# A Nanobody against an Anti-Sigma Factor Antagonist: Side Chains at the Interface

The target is an anti-sigma factor antagonist from Desulfovibrionaceae, possibly one domain of the full protein.

Target sequence: MENLTIKRLGGALLLKYAGEITLEMTADLKRRLEAELGEGEGQVRAVVIDLSAVPFMDSSGIGFLVSCNTRMKSSGKAFYLYQLSPAVEKTLGLVQLLGFFSVLPDETALTGVCE

Starting binder, a nanobody numbered sequentially along the chain shown: QVQLVESGGGLVQPGGSLRLSCAASGSGFGLFDHGWYRQAPGKQRELVAHINHAGSTYYADSVKGRFTISRDNAKNTVYLQMNSLKPEDTAVYYCNEGVGIYDDDGFFDDVYILSWGQGTQVTVSS

A model of the two together, with the target as the first chain:
């Protein structure tokens, strides 16, 4: 998946996906994230997803984000969004989930999570 | 807040039919998944039918071939057509609105439910 970057930065995994997040993409994204979390047993305390390059997300994409949040929280770990594209922000607002997620406001906040 | 109001329940003889409706208030109807669950006395609430935002449907084995979920985005309404009703179908039926969760193979797995309706009673009595 050439549109996906995953980096381990201190105690966090930073995922950046460029493209639409629809049903077909959510399966691949979930598999990649699970593989990275499995390799980082006990080392990863947070997952951060950069959504700045996502021009469209449907209900299944939102469900993917919700399931990630739930999985991380159930493991005592944190889940953050970082840099919402205008399209993603609008979609999350329409379904009333903007307040459900923790959104990092800037690079200083991102750096703080990685430590 | 989205409000979901079910209607169309009632008393029907075995072999009969009912059509349930669920009217949703608010915006963004077409972005959501919708579903029907039921709860019989003393039992847990169980999935009956689900329709995702793209129109794909999923049914409990106990209702396949007898029940049909559909929706009308222009009316913000979800329907459950129930045919060949059996006494075992007696329950309170609830509609919901949520976002779908899919497994690693892309098959429907679960739904994160954002809102429930208050329910409508269906009684199938011989």

Every structure and every binding effect described here is computed; none has been measured.

## 1. F32I

The first mutant replaces F32, in CDR1 of the binder. In the starting design, which is the first running best, its aromatic ring rests against V95 of the target. The change puts a smaller, branched aliphatic side chain in its place.

The F32I mutant is likely to bind the target far more avidly than the running best, so I32 is carried forward. In the model, I32 still touches V95. Two neighboring contacts disappear: binder L31 no longer reaches V95, and binder H53 no longer packs against S59. The contact list therefore does not account for so large a gain. One possible reason is that a compact aliphatic side chain suits the aliphatic V95 better than a broad ring does.

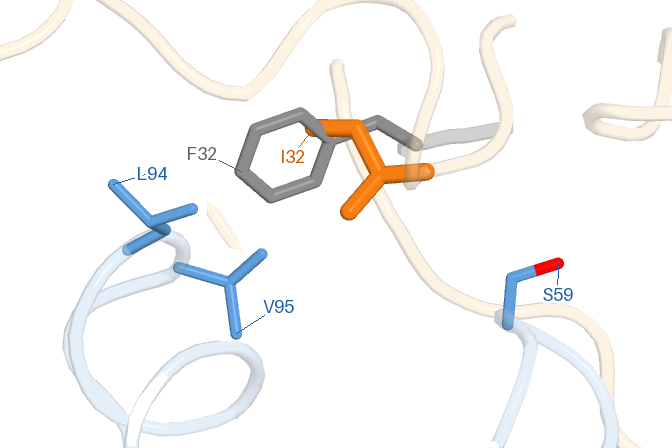
Close-up of F32I, with the old side chain in gray, the new one in orange and target residues S59, L94 and V95 in blue. Each close-up shows one of several predicted models, with close polar atoms joined by dashes; only those that persist from model to model count as bonds in the text.

## 2. H53F

H53 lies in CDR2. In the running best it hydrogen-bonds to target residues D58 and S59 and also packs against D58. The change to phenylalanine keeps an aromatic ring but removes the nitrogens that make hydrogen bonding possible.

It is through H53F that the binder is modified, and its predicted affinity for the target holds roughly steady. The running best keeps H53. In the model, F53 still packs against D58, but both hydrogen bonds are gone. Their loss carries little predicted cost, perhaps because polar groups at an exposed edge can bond with water instead.

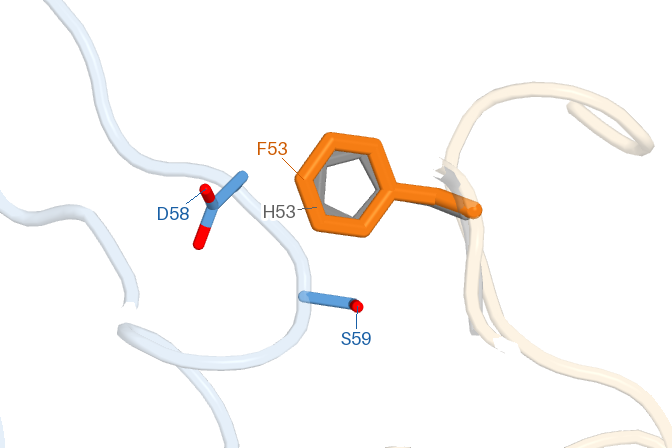
Close-up of H53F, with target residues D58 and S59.

## 3. Y102I

Y102 sits in CDR3. Its side chain packs against L23 of the target, and its backbone hydrogen-bonds to K30. Isoleucine is also hydrophobic, but it has neither the aromatic ring nor the hydroxyl group.

Predicted binding with Y102I worsens greatly, and Y102 stays. The whole modelled pose shifts, leaving I102 without a steady contact on the target. Around it, binder I101 trades G63 for L23, L31 regains V95, and the backbone of G100 bonds to that of S59. The backbone hydrogen bond from D104 to R31 is lost, as is the closeness of D104 to the like-charged E34. These new contacts do not make up for the loss in the prediction. Isoleucine probably cannot replace the reach and polarity of tyrosine here.

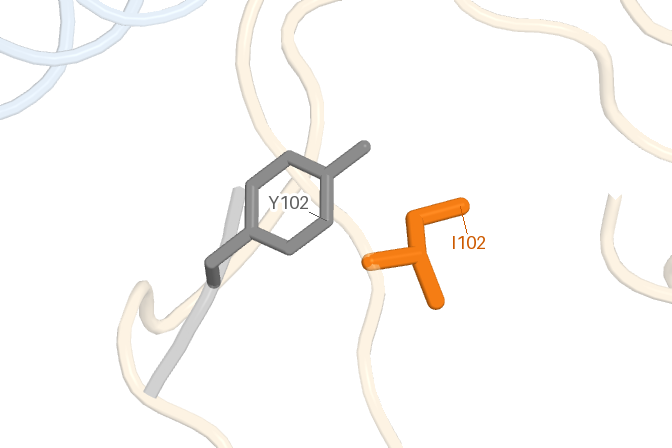
Close-up of Y102I, with the old binder laid onto the new pose and no target residue close enough to be drawn.

## 4. Y112R

Y112, near the far end of CDR3, packs against V66 and F100 of the target, a valine and a phenylalanine. The change replaces its ring with a long, positively charged side chain.

As a result of Y112R, predicted affinity decreases greatly, and the running best keeps Y112. In the model, R112 still lies against V66 and F100, and the backbone of L31 gains a hydrogen bond to that of S59. Contact is kept, then, but its character changes. The likely cost is that of holding a positive charge against a hydrophobic surface that offers it no partner.

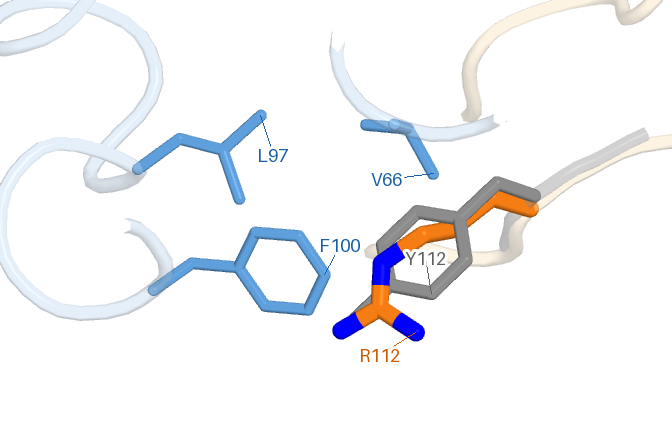
Close-up of Y112R, with target residues V66, L97 and F100.

## 5. L114P

L114 is also in CDR3, where it packs against L97 of the target, one aliphatic side chain against another. Proline is smaller, and its ring restricts the backbone.

The L114P mutant is likely to bind the target far less avidly than the running best, so L114 remains. The model does not settle on a dependable placement for this mutant, which means that no new contacts can be read from it. Proline's stiffness, its smaller hydrophobic surface or both may be to blame, and this mutant cannot separate them.

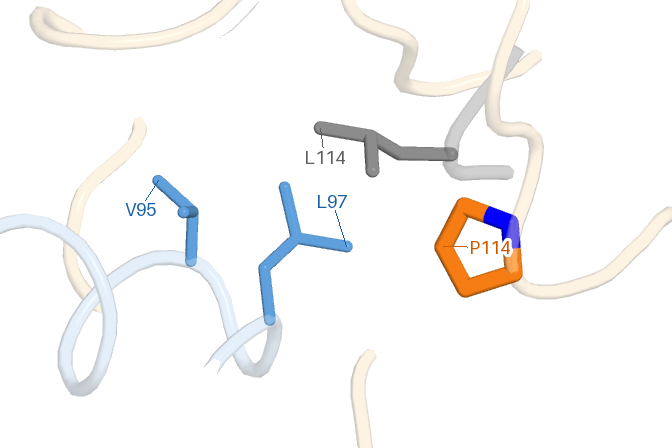
Close-up of L114P, with target residues V95 and L97.

## 6. Y112K

This mutant returns to Y112, which still packs against V66 and F100 in the running best. Lysine, like arginine, is long, flexible and positively charged, but it ends in a smaller charged group.

It is through Y112K that the binder is modified, and its predicted affinity for the target falls steeply. Y112 is kept. K112 continues to touch V66 and F100 in the model, while two contacts elsewhere are lost: V99 with G63, and the backbone hydrogen bond from D104 to R31. As with arginine, a charge set against hydrophobic residues is the probable difficulty.

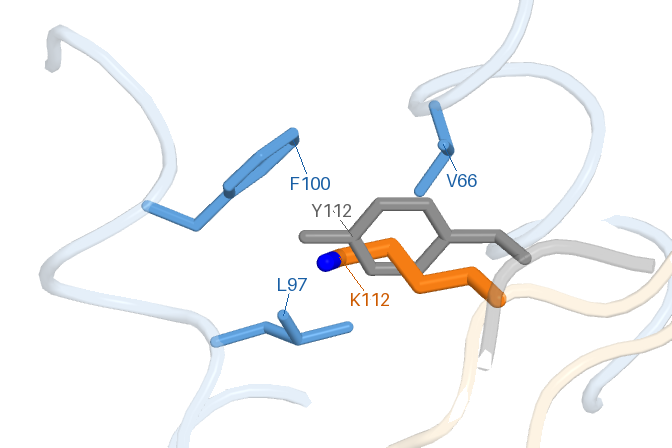
Close-up of Y112K, with target residues V66, L97 and F100.

## 7. D104Q

D104, in CDR3, has a mixed setting. Its backbone hydrogen-bonds to R31 of the target, and its side chain packs against the same residue. Yet its negative charge also lies close to E34, which is negative too. Glutamine is a little longer and carries no charge.

Predicted binding with D104Q improves plainly, and Q104 joins I32 in the running best. In the model, Q104 keeps both the backbone hydrogen bond to R31 and the packing against it. What disappears is the like-charge closeness to E34. Relief from that repulsion is the likely source of the gain.

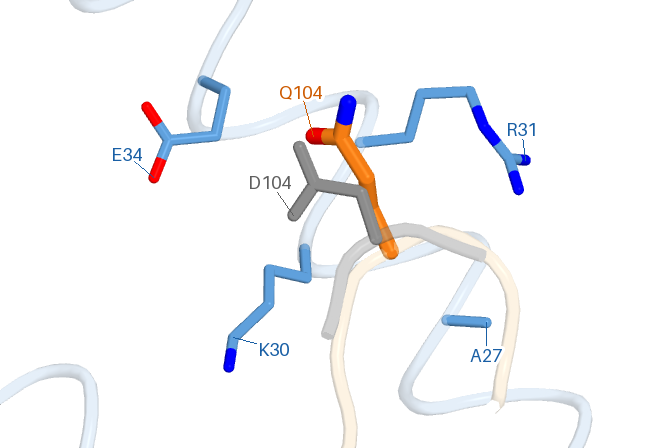
Close-up of D104Q, with target residues A27, K30, R31 and E34.

## 8. V99L

V99 opens the CDR3 contact surface, packing against S59, I62 and G63 of the target. Leucine is just one carbon larger and equally hydrophobic.

As a result of V99L, predicted affinity holds at about the same level, and V99 stays in the running best. L99 touches the same three target residues in the model. The site seems to have room for the slightly larger aliphatic side chain, without gaining from it.

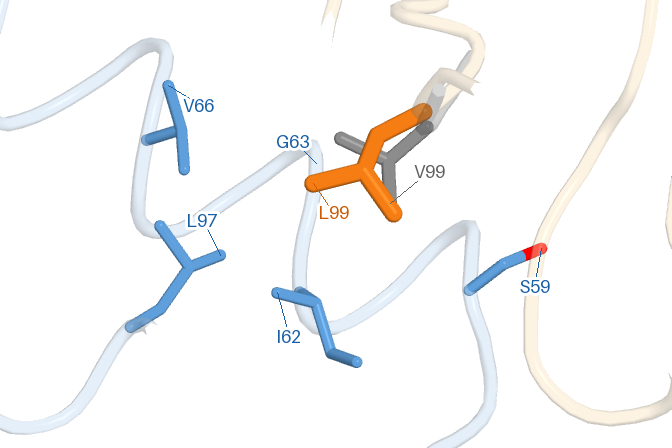
Close-up of V99L, with target residues S59, I62, G63, V66 and L97.

## 9. Y102W

Here Y102 is changed again. In the current running best it packs against L23 and S60, and its backbone hydrogen-bonds to K30. Tryptophan is aromatic too, but bulkier, and it lacks tyrosine's hydroxyl.

The Y102W mutant is likely to bind the target far less avidly than the running best, so Y102 is retained. W102 keeps its packing on L23 and the backbone hydrogen bond to K30, but no longer packs against S60. An aromatic ring alone evidently does not satisfy the model here; the extra bulk, the missing hydroxyl or both may count against tryptophan.

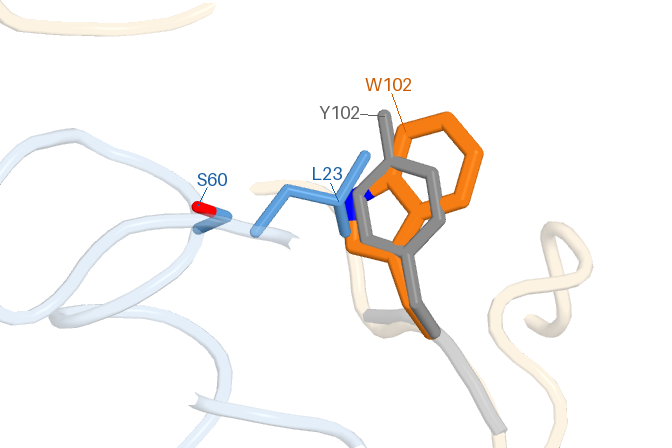
Close-up of Y102W, with target residues L23 and S60.

## 10. G106P

G106 lies in the middle of CDR3 and makes only a marginal contact with A27 of the target. Glycine gives a loop its greatest freedom, whereas proline takes much of that freedom away.

It is through G106P that the binder is modified, and its predicted affinity for the target falls sharply. G106 stays. The modelled pose shifts, and P106 has no steady contact with the target. Binder Y102 loses both L23 and its backbone bond to K30, and I101 gives up S67 for F64. The backbone of Q1 picks up a hydrogen bond to Q96. Since G106 itself touches so little, the harm probably comes from restricting the loop that presents its neighbors.

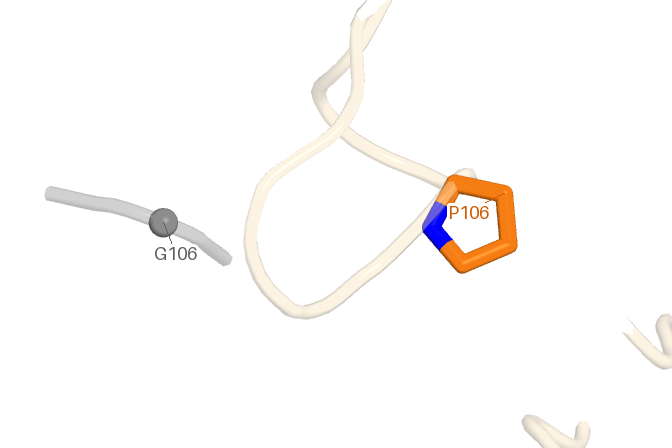
Close-up of G106P, with the old binder laid onto the new pose and no target residue close enough to be drawn.

## 11. S27G

S27, in CDR1, only grazes L94 of the target. Glycine removes its small polar side chain altogether.

Predicted binding with S27G holds at about the same level, and the running best keeps S27. G27 makes no steady contact with the target in the model. So slight a touch between a polar group and a leucine was probably contributing little.

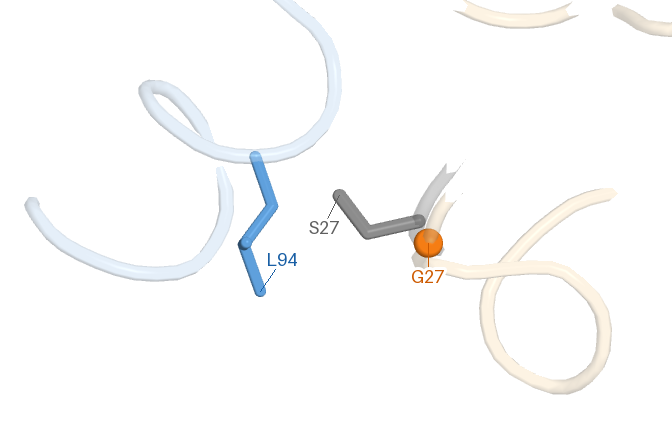
Close-up of S27G, with target residue L94.

## 12. I101L

I101, in CDR3, packs against G63 and S67 of the target. Leucine has the same number of carbons and much the same hydrophobicity, but it branches one position farther from the backbone.

As a result of I101L, predicted affinity decreases plainly, and I101 stays. L101 still packs against G63 but no longer against S67. With size and polarity so nearly matched, the difference in shape is the likely reason.

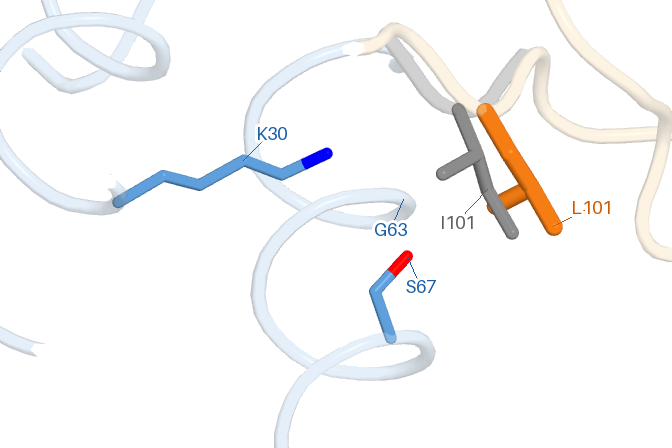
Close-up of I101L, with target residues K30, G63 and S67.

## 13. Y102F

This is the most sparing change at Y102, which in the running best packs against L23 and S60 and bonds to K30 through its backbone. Phenylalanine keeps the ring and removes only the hydroxyl.

The Y102F mutant is likely to bind the target far less avidly than the running best, so tyrosine remains. F102 keeps L23 and the backbone bond to K30, while its packing on S60 is lost. Because so little else changes, the hydroxyl itself appears to matter, perhaps by giving the ring a polar end beside the serine.

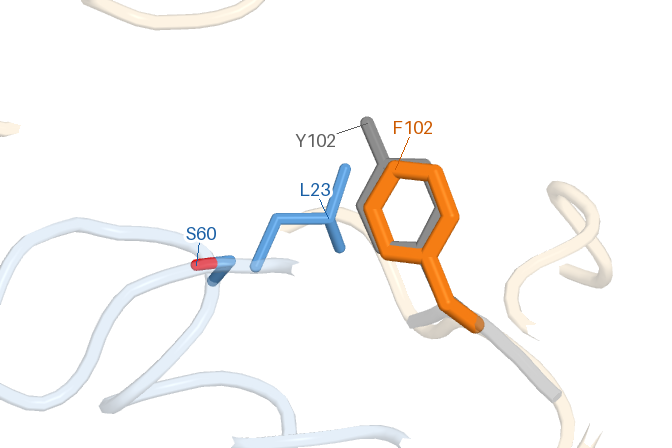
Close-up of Y102F, with target residues L23 and S60.

## 14. Q104R

Q104, brought in by an earlier change, packs against R31 of the target and hydrogen-bonds to it through its backbone. Arginine adds a positive charge within reach of the negative E34, but also near the positive R31.

It is through Q104R that the binder is modified, and its predicted affinity for the target holds steady, more or less. Q104 is kept. R104 retains both contacts with R31, packs against E34 and forms a salt bridge with it. The new attraction brings no clear predicted gain, possibly because the like charge of R31 offsets it.

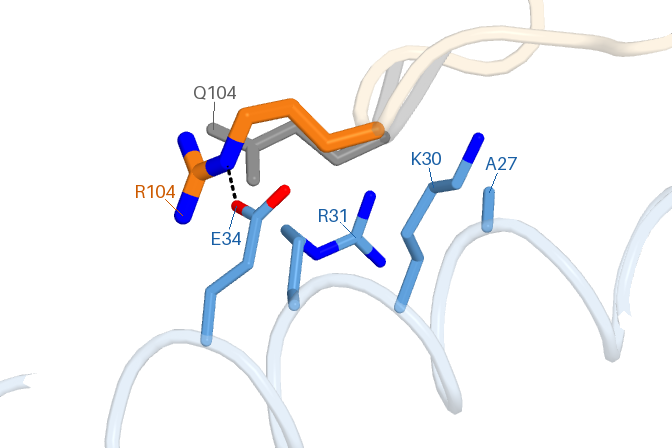
Close-up of Q104R, with target residues A27, K30, R31 and E34.

## 15. I101P

I101 again packs against G63 and S67 in the running best. Proline offers a smaller hydrophobic surface and a stiffer backbone.

Predicted binding with I101P worsens greatly, and I101 stays. P101 loses both packing contacts, though its backbone gains a hydrogen bond to S60. The disturbance spreads: Y102 leaves L23 and K30's backbone bond for packing on T26 and K30, Q104 loses its backbone bond to R31, and the backbone of Q1 bonds to Q96. A stiffened loop that can no longer present its side chains properly is the probable cause.

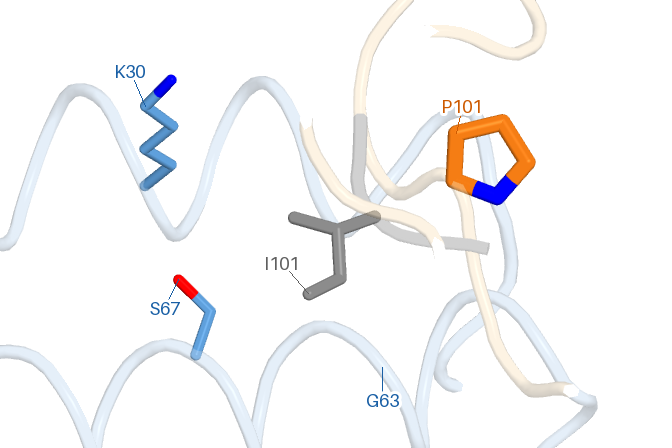
Close-up of I101P, with target residues K30, G63 and S67.

## The final design

The overall best is the starting nanobody with F32I/D104Q, and it is predicted to bind far better than the start.

Final binder sequence: QVQLVESGGGLVQPGGSLRLSCAASGSGFGLIDHGWYRQAPGKQRELVAHINHAGSTYYADSVKGRFTISRDNAKNTVYLQMNSLKPEDTAVYYCNEGVGIYDQDGFFDDVYILSWGQGTQVTVSS

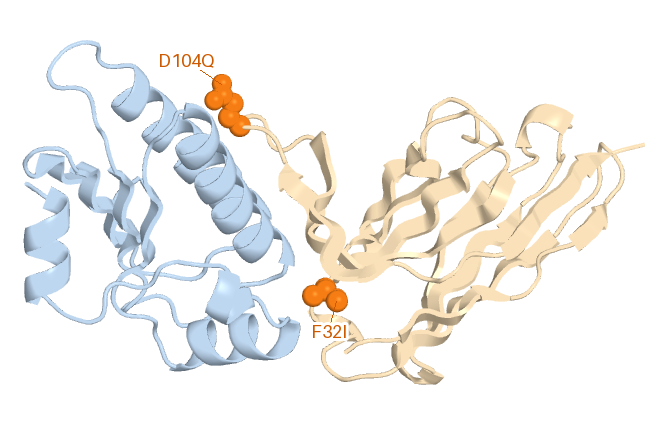
The whole final complex, with the target in pale blue, the binder in pale orange and the side chains that differ from the start shown as orange spheres.

## What this target wants from a binder

The predictions favor a CDR3 that lays hydrophobic side chains on the target's helices, with a few polar groups placed precisely. Y102 is the most demanding position: isoleucine, tryptophan and phenylalanine all fare far worse, so both the ring and its hydroxyl seem to be needed beside L23 and S60. Y112 should stay uncharged against V66 and F100, since arginine and lysine both fail there in the model; other uncharged residues are untested. I101 favors its own branched shape over leucine's, while V99 accepts either valine or leucine.

In CDR1, position 32 favors isoleucine over phenylalanine against V95, although the contacts only partly explain why. Position 104, between R31 and E34, is best freed of negative charge; neutral glutamine and positive arginine are predicted to serve about equally well. H53 and S27 tolerate the single changes tried. L31 and D33 also touch the target, but neither was varied, so their importance remains open.

Above all, the predictions advise against proline in CDR3. At 101, 106 and 114 it is far worse each time, even at G106, which hardly meets the target at all. The shape of the loop appears to matter as much as the side chains it carries.